Interviewer: The target is a bacterial protein with a PadR-type N-terminal domain, from a family of transcription regulators. Where does the binder sit?

Designer: On a helical surface flanked by arginine-rich loops and a bit of strand. Every structure and binding effect here is computed, not measured.

Interviewer: The target sequence is MWWDDSALLGEFEQLVLLALLRLGSGAYGAAIRREIEARAGRRLSTSMAYVTLQRLEAKGLVCSYVGDPTRSRGGRRRKHYLMHDAGRRALVRACRTFTAMAEGLEPELTGAHDA

The starting binder is EGFESLDDLAQEVFELAMSADESALDGLKELRERGFKIRERIIKENGKLSKEQEADFKALMEFIAITYKELIKNLKKKAAQ

Predicted complex (target, then binder):
């Protein structure tokens, strides 16, 4: 079996892609970071968020554009990220793999059978 | 104004990445040095970095390194045109 390294997702890459899917188009790094912290309790620094997004873009899994500053308050440009179709496919594959490996382990993973 | 933080530096790395100018390479080197100075200040004041601060510093250094490599790559493409 061959692994395509461009298709393999690290933990933070999976979380970022999931956050993008939940937030929809036009998501910026700070919004992605806040979504991950709120949903998964995982703290990400600003640098980690940008590193992860840069890695995903380099793999062709997301794409980006710089928003028009014409109406932005404060004048700051924001880089917006969109999930590429390849990114969606990689995320679905990762989720299916995890679900298949976890099948039948719900008692162990939830702790319901320790009692 | 507030104290310079690792997150403040991360924003400057992003802005240099968007410039795509040869001068941005020197700017990234300066940001790396400023990051180490912040780390040294925290250690002098608190004795050590917290686990969160260690992770933030490591991520900043990686962000600078990736940005630097990508900027060199893009500048070489422009020079070859």
């Amino acid at each position: 079996m061959w692994w395509d390294d461009s298709a393999l997702l690290g933990e933070f890459e999976q979380l970022v892609l999931l956050a993008l899917l939940r937030l929809g188009s036009g998501a910026y790094g700070a919004a992605i970071r806040r979504e991950i912290e709120a949903r998964a309790g995982r703290r990400l620094s600003t640098s980690m968020a940008y590193v992860t997004l840069q890695r995903l873009e380099a793999k062709g899994l997301v794409c980006s554009y710089v928003g028009d500053p014409t109406r932005s308050r404060g004048g700051r440009r924001r880089k917006h990220y969109l999930m590429h179709d390849a990114g969606r496919r990689a995320l679905v594959r990762a989720c299916r793999t995890f679900t298949a490996m976890a099948e039948g382990l719900e008692p162990e993973l939830t702790g319901a059978h320790d009692a | 104004e507030g104290f310079e933080s690792l997150d403040d530096l991360a924003q400057e790395v992003f802005e240099l990445a968007m410039s795509a100018d040869e001068s941005a390479l020197d700017g990234l080197k300066e940001l790396r040095e400023r990051g180490f100075k912040i780390r040294e200040r925290i250690i002098k004041e608190n004795g050590k970095l917290s686990k969160e601060q260690e992770a933030d510093f490591k991520a900043l250094m990686e962000f600078i390194a990736i940005t630097y490599k990508e900027l060199i790559k893009n500048l070489k493409k422009k020079a070859a045109q």

One variant makes binder changes L60->K and F63->G. In helix 3, L60 grazes the target's S47, while F63 rests against S47, Y50, V51 and Q54. What happens?

Designer: The modelled interaction gets much weaker, and no reliable pose emerges. Glycine removes the ring and tends to loosen helices, though the added lysine may also hurt.

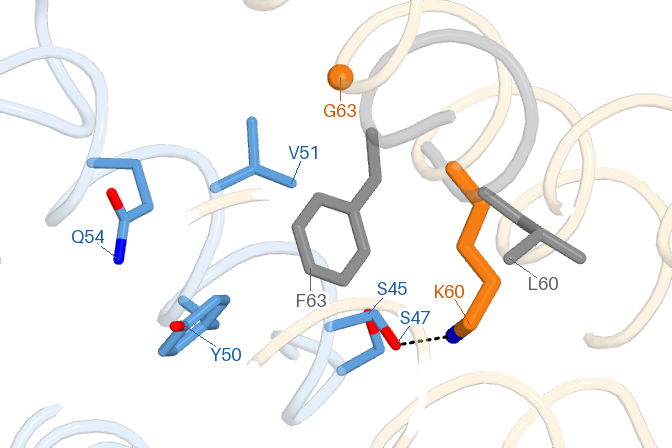
Binder changes F63->G and L60->K near target S47, Y50, V51 and Q54, with old side chains gray, new ones orange and target residues blue. The close-ups each come from a single predicted structure, whose polar contacts are dashed; the description keeps to bonds found in a majority of the models.

Interviewer: What about Q11->W with A59->F? Q11, in helix 1, brushes the target's Y50 and R76; A59 sits against its S47 and M48.

Designer: That is computed to be strongly unfavorable. The binder has no dependable placement, perhaps because one or both rings lack room.

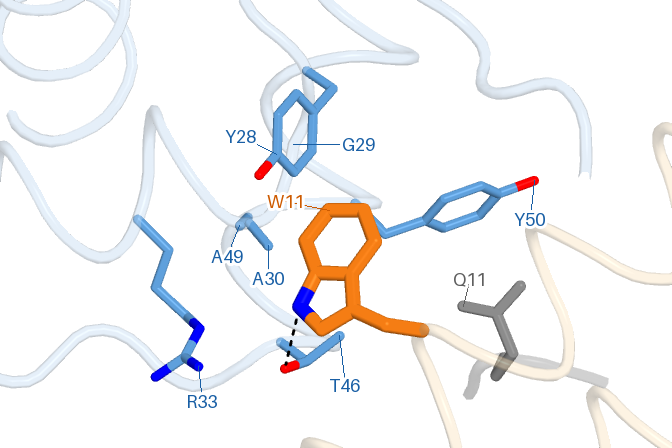
Q11->W beside target Y28, A30, T46 and Y50.

Interviewer: Take Q11->E with E54->D. The binder's E54 has no lasting target contact.

Designer: The modelled interaction strengthens, and both changes carry forward. E11 packs against the target's R76, while D54 stays out of contact. Binder E52 and D56 engage target R43, although F14 leaves Y50. Extra negative charge plausibly suits the arginines, but neither change is isolated.

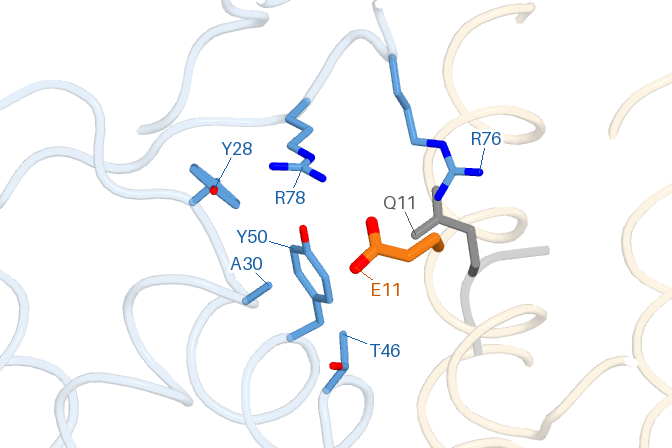
Q11->E near target Y50, R76 and R78.

Interviewer: And E62->T with F63->T? Both touch the target's V51, and E62 forms a salt bridge with its R55.

Designer: The pair is computed to be unfavorable. T62 keeps V51 but loses the bridge, and T63 trades broad packing for a hydrogen bond to the target's Q54. That bond probably cannot repay the losses.

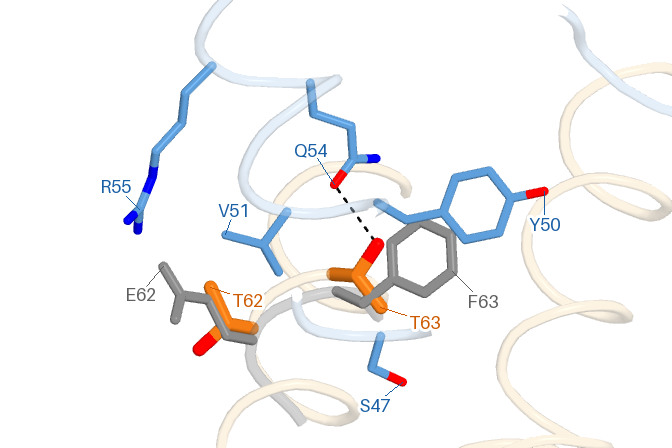
F63->T and E62->T facing target Y50, V51, Q54 and R55.

Interviewer: How about E15->Y and D56->E? E15 pairs with the target's R76; D56 pairs with R43 and touches S45.

Designer: The modelled interaction gets weaker. Y15 lies against target R76 and R77, hydrogen-bonding to the latter's backbone, and E56 keeps only S45. The salt bridges to R76 and R43 go, a possible cause.

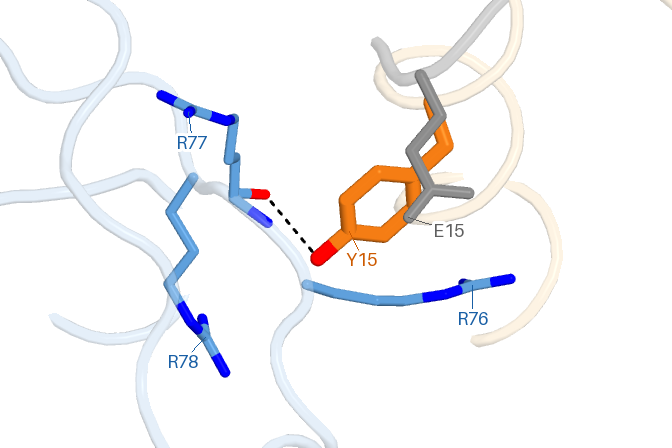
E15->Y beside target R76, R77 and R78.

Interviewer: Consider E11->D and I66->Y. E11 touches the target's R76, and binder I66 meets its V51 and Q54.

Designer: These are computed to be highly unfavorable, leaving the pose uncertain. Aspartate may be too short, tyrosine too bulky, or both.

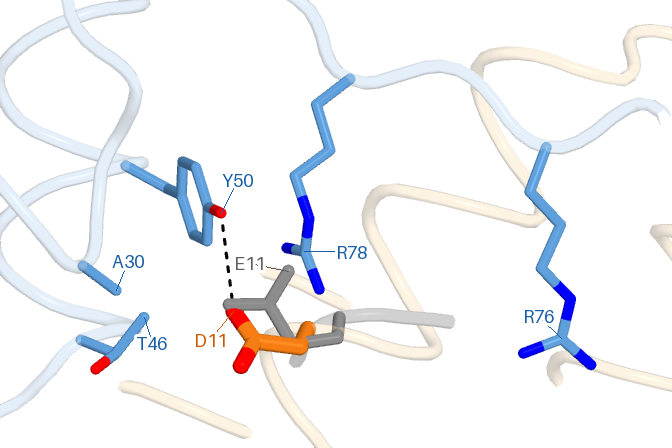
E11->D near target Y50, R76 and R78.

Interviewer: What of D56->E with F63->Y? D56 meets the target's R43 and S45, and F63 covers the patch around Y50.

Designer: The modelled interaction gets stronger, making this the best design so far. Y63 retains target S47, Y50 and Q54, E56 touches S45, and binder E11 gains T46. With salt bridges to R43 lost, the contacts don't readily explain the gain.

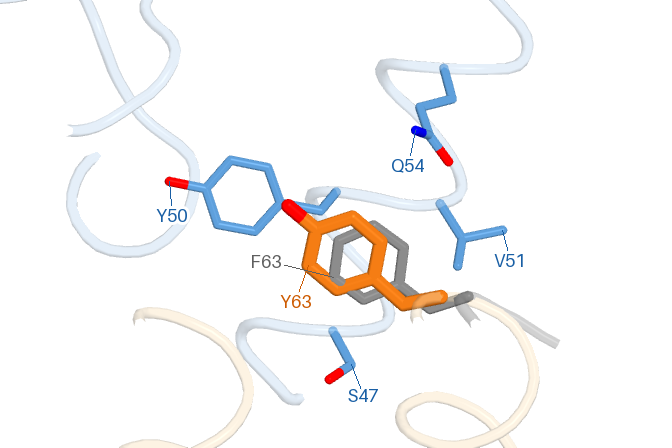
F63->Y against target S47, Y50, V51 and Q54.

Interviewer: Then E11->F and E56->Y? E11 now touches the target's T46, hydrogen-bonds to Y50 and pairs with R78; E56 touches S45.

Designer: Far weaker in the model, without a trustworthy pose. Replacing acids with rings probably sacrifices both charge pairing and fit.

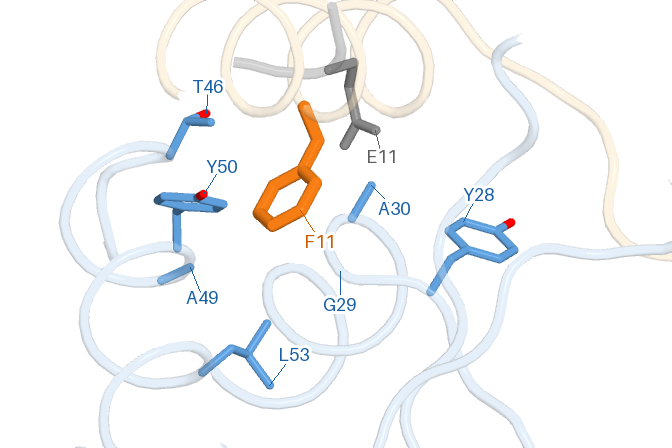
E11->F amid target Y28, A30, T46 and Y50.

Interviewer: Suppose E11->D comes with F14->Y. E11 has those same partners, and F14 packs against the target's V66, R78 and K79.

Designer: The effect is computed to be unfavorable. Y14 gains target Y50 and a hydrogen bond to K79's backbone, but D11 only skims T46. The shorter acid apparently cannot reach glutamate's partners.

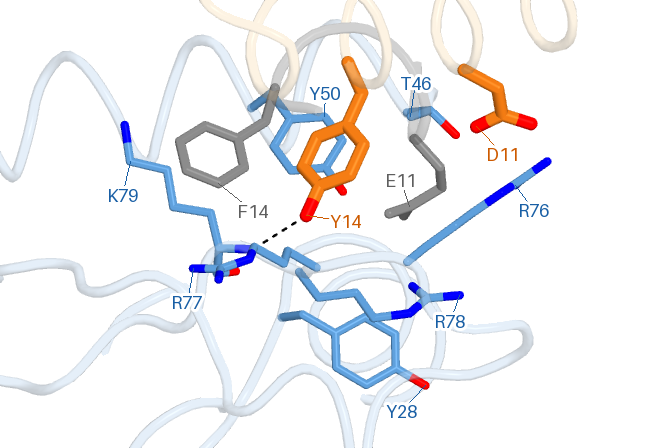
F14->Y and E11->D near target T46, Y50, R78 and K79.

Interviewer: And E11->Q with Y63->F? E11 holds the target's T46, Y50 and R78, while Y63 meets S47, Y50 and Q54.

Designer: The modelled interaction weakens sharply. Q11 merely brushes T46, F63 keeps S47 and Y50, and binder D7 loses its bridge to target R33. Glutamine has glutamate's length without its charge, so charge may matter here.

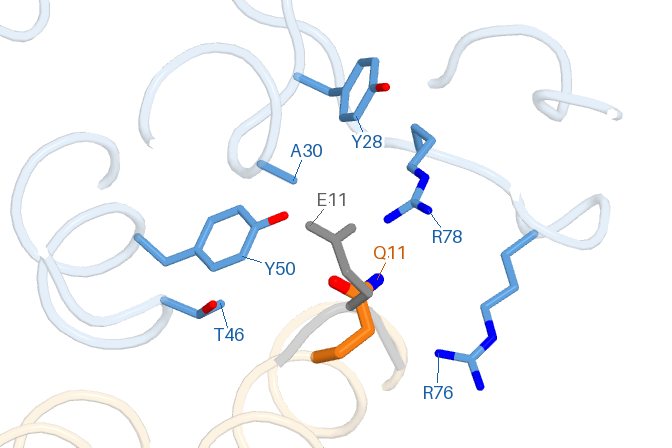
E11->Q near target T46, Y50 and R78.

Interviewer: What about L9->P with Y63->F? L9, in helix 1, makes no stable target contact, and Y63 is as before.

Designer: That is computed to be strongly favorable, and both changes stay. P9 has no steady partner either, and F63 rests on target S47 and Y50. Binder D7 gains a salt bridge to R43, plus packing and a backbone hydrogen bond with T46. Proline may reshape the start of helix 1 and reposition D7, though its effect isn't isolated. Since Y63->F appears here too, E11->Q looks the likelier cause of the previous decline.

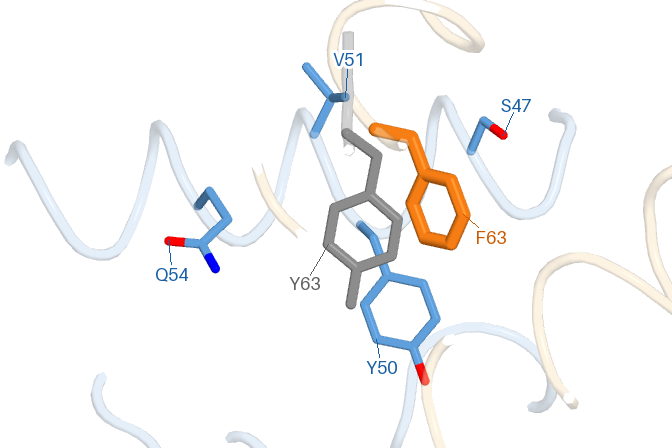
Y63->F beside target S47, Y50, V51 and Q54.

Interviewer: How do D8->Y and F63->W fare? D8 grazes the target's R33, and F63 lies on S47 and Y50.

Designer: They weaken the modelled interaction. Y8 finds no regular partner, and W63 reaches nothing new. Binder D7 and E11 lose contacts with target T46, Y28 and A30, suggesting that helix 1 shifts.

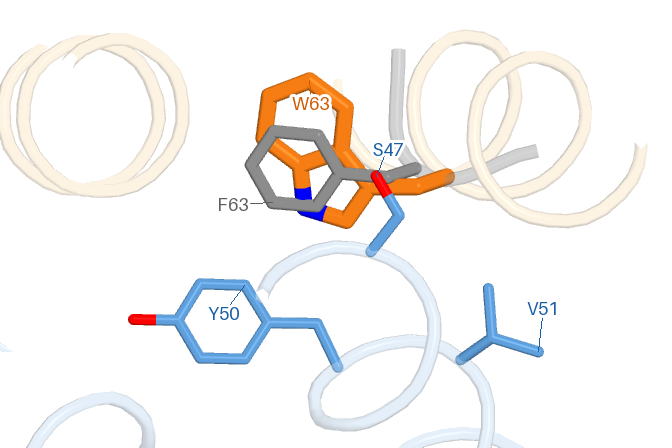
F63->W near target S47, Y50 and V51.

Interviewer: Take F3->L and I66->M. F3 lightly touches the target's R43; I66 meets V51 and Q54.

Designer: The computed effect is neutral, so neither is kept. L3 still skims R43, and M66 exchanges V51 for Y50, seemingly an even trade.

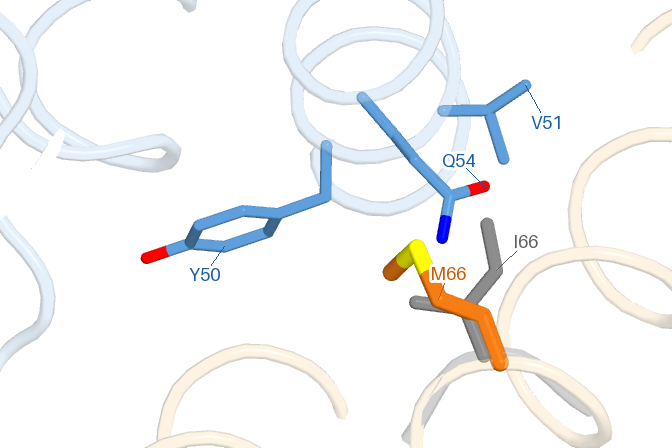
I66->M beside target Y50, V51 and Q54.

Interviewer: And D7->L with F63->K? D7 pairs with the target's R33 and R43 and hydrogen-bonds with T46, while F63 covers S47 and Y50.

Designer: This is computed to be very unfavorable, with no convincing pose. Leucine cannot form those salt bridges, and lysine replaces a packed ring with a positive charge. Either could be responsible.

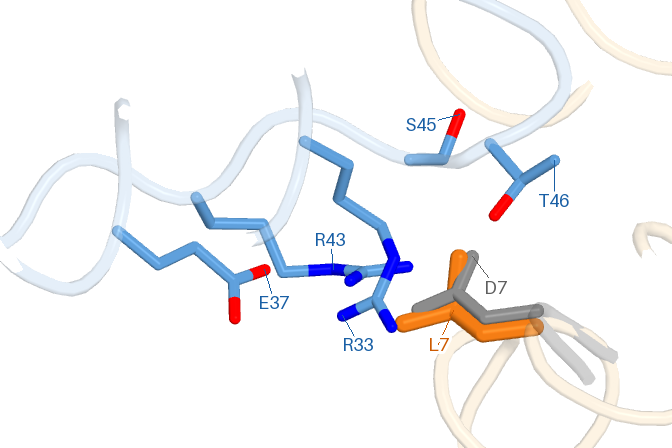
D7->L, laid onto the earlier design's pose, near target R33, R43 and T46.

Interviewer: What about S19->D and L60->F? S19 hydrogen-bonds to the backbone of target R77, and L60 brushes S47.

Designer: The modelled interaction gets weaker. D19 keeps that bond and adds R76, while F60 still hardly meets S47. Binder D7, E11 and M18 lose packing on target T46, Y28 and V66, respectively, so helix 1 may sit less well.

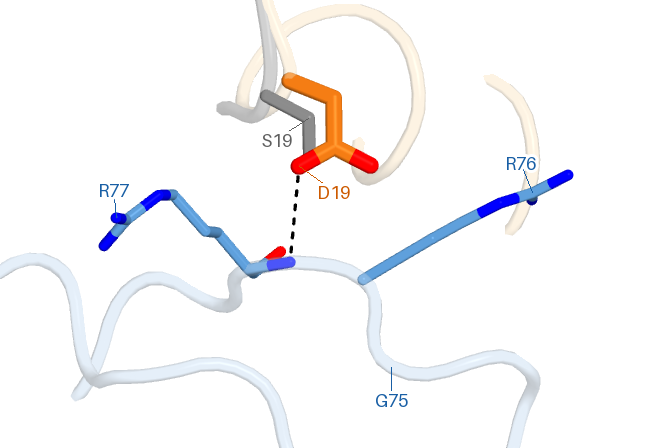
S19->D beside target G75, R76 and R77.

Interviewer: Consider E56->D with I66->M. E56 now pairs with the target's R43, and I66 touches V51 and Q54.

Designer: The modelled interaction is essentially unchanged, and neither carries forward. D56 keeps the bridge, and M66 again meets Y50 and Q54. Either acid seems adequate at 56.

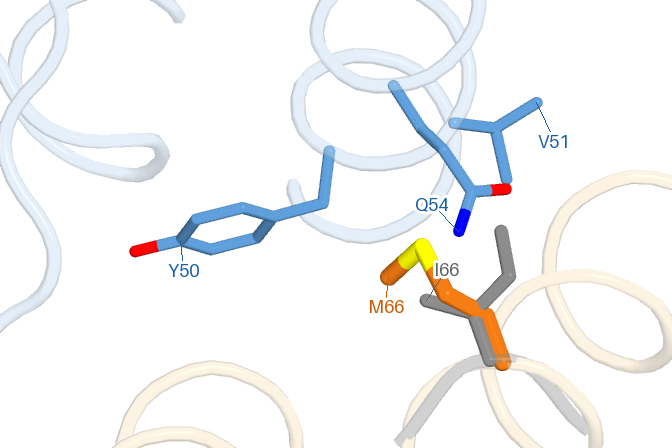
I66->M near target Y50, V51 and Q54.

Interviewer: And E12->L with I66->L? E12 forms a salt bridge with the target's R76; I66 has the same neighbors.

Designer: These are computed to make little difference and aren't retained. L66 keeps isoleucine's contacts and L12 packs against R76. Binder E15 picks up a bridge to that arginine, perhaps compensating.

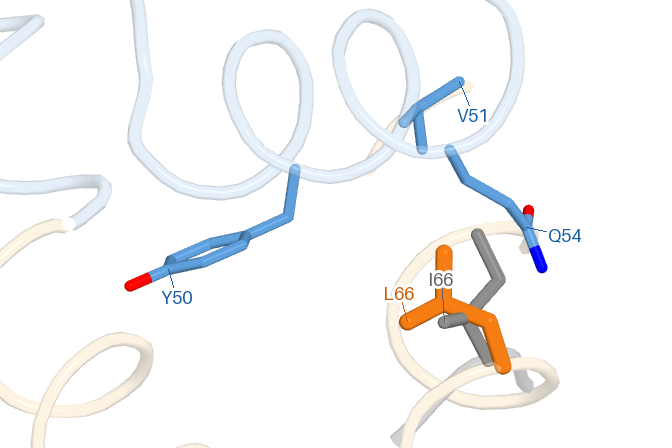
I66->L against target Y50, V51 and Q54.

Interviewer: Which design comes out best overall?

Designer: The one carrying L9->P, Q11->E, E54->D and D56->E, with F63 restored. Its modelled interaction is much stronger than the start's, and its interface is confidently predicted.

Its sequence is EGFESLDDPAEEVFELAMSADESALDGLKELRERGFKIRERIIKENGKLSKEQDAEFKALMEFIAITYKELIKNLKKKAAQ

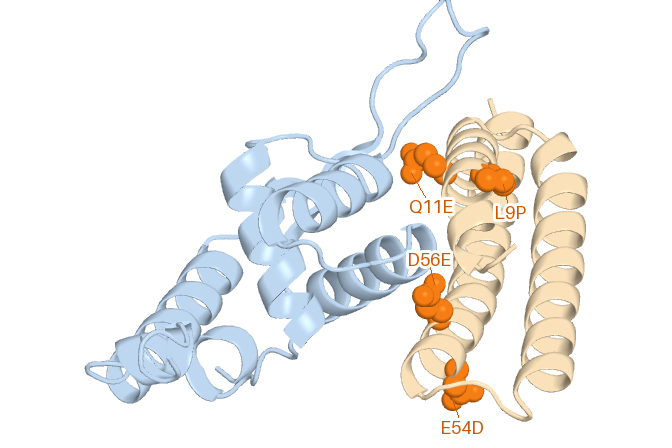
The final complex, with the target pale blue, the binder pale orange and side chains differing from the start as orange spheres.

Interviewer: What does this target want from a binder?

Designer: The predictions favor acids facing its basic residues. In helix 1, D7 pairs with the target's R33 and R43, E12 with R76, and E15 with R78, though E12 appears replaceable. Position 11 favors glutamate, which hydrogen-bonds to target Y50 and the A30 backbone. In helix 3, E56, E62 and E70 pair with target R43, R55 and K79.

They also favor well-fitted nonpolar packing: binder F14 and M18 near target K79, a small A59 against S47 and M48, phenylalanine or possibly tyrosine at 63 against Y50, and isoleucine, leucine or methionine at 66. Proline at 9 accompanies the large predicted gain without steadily touching the target.

Although the changes come in pairs, the predictions argue against removing the acid at 7, shortening or neutralizing the one at 11, putting bulky rings at 11, 59 or 66, and making 63 small or charged.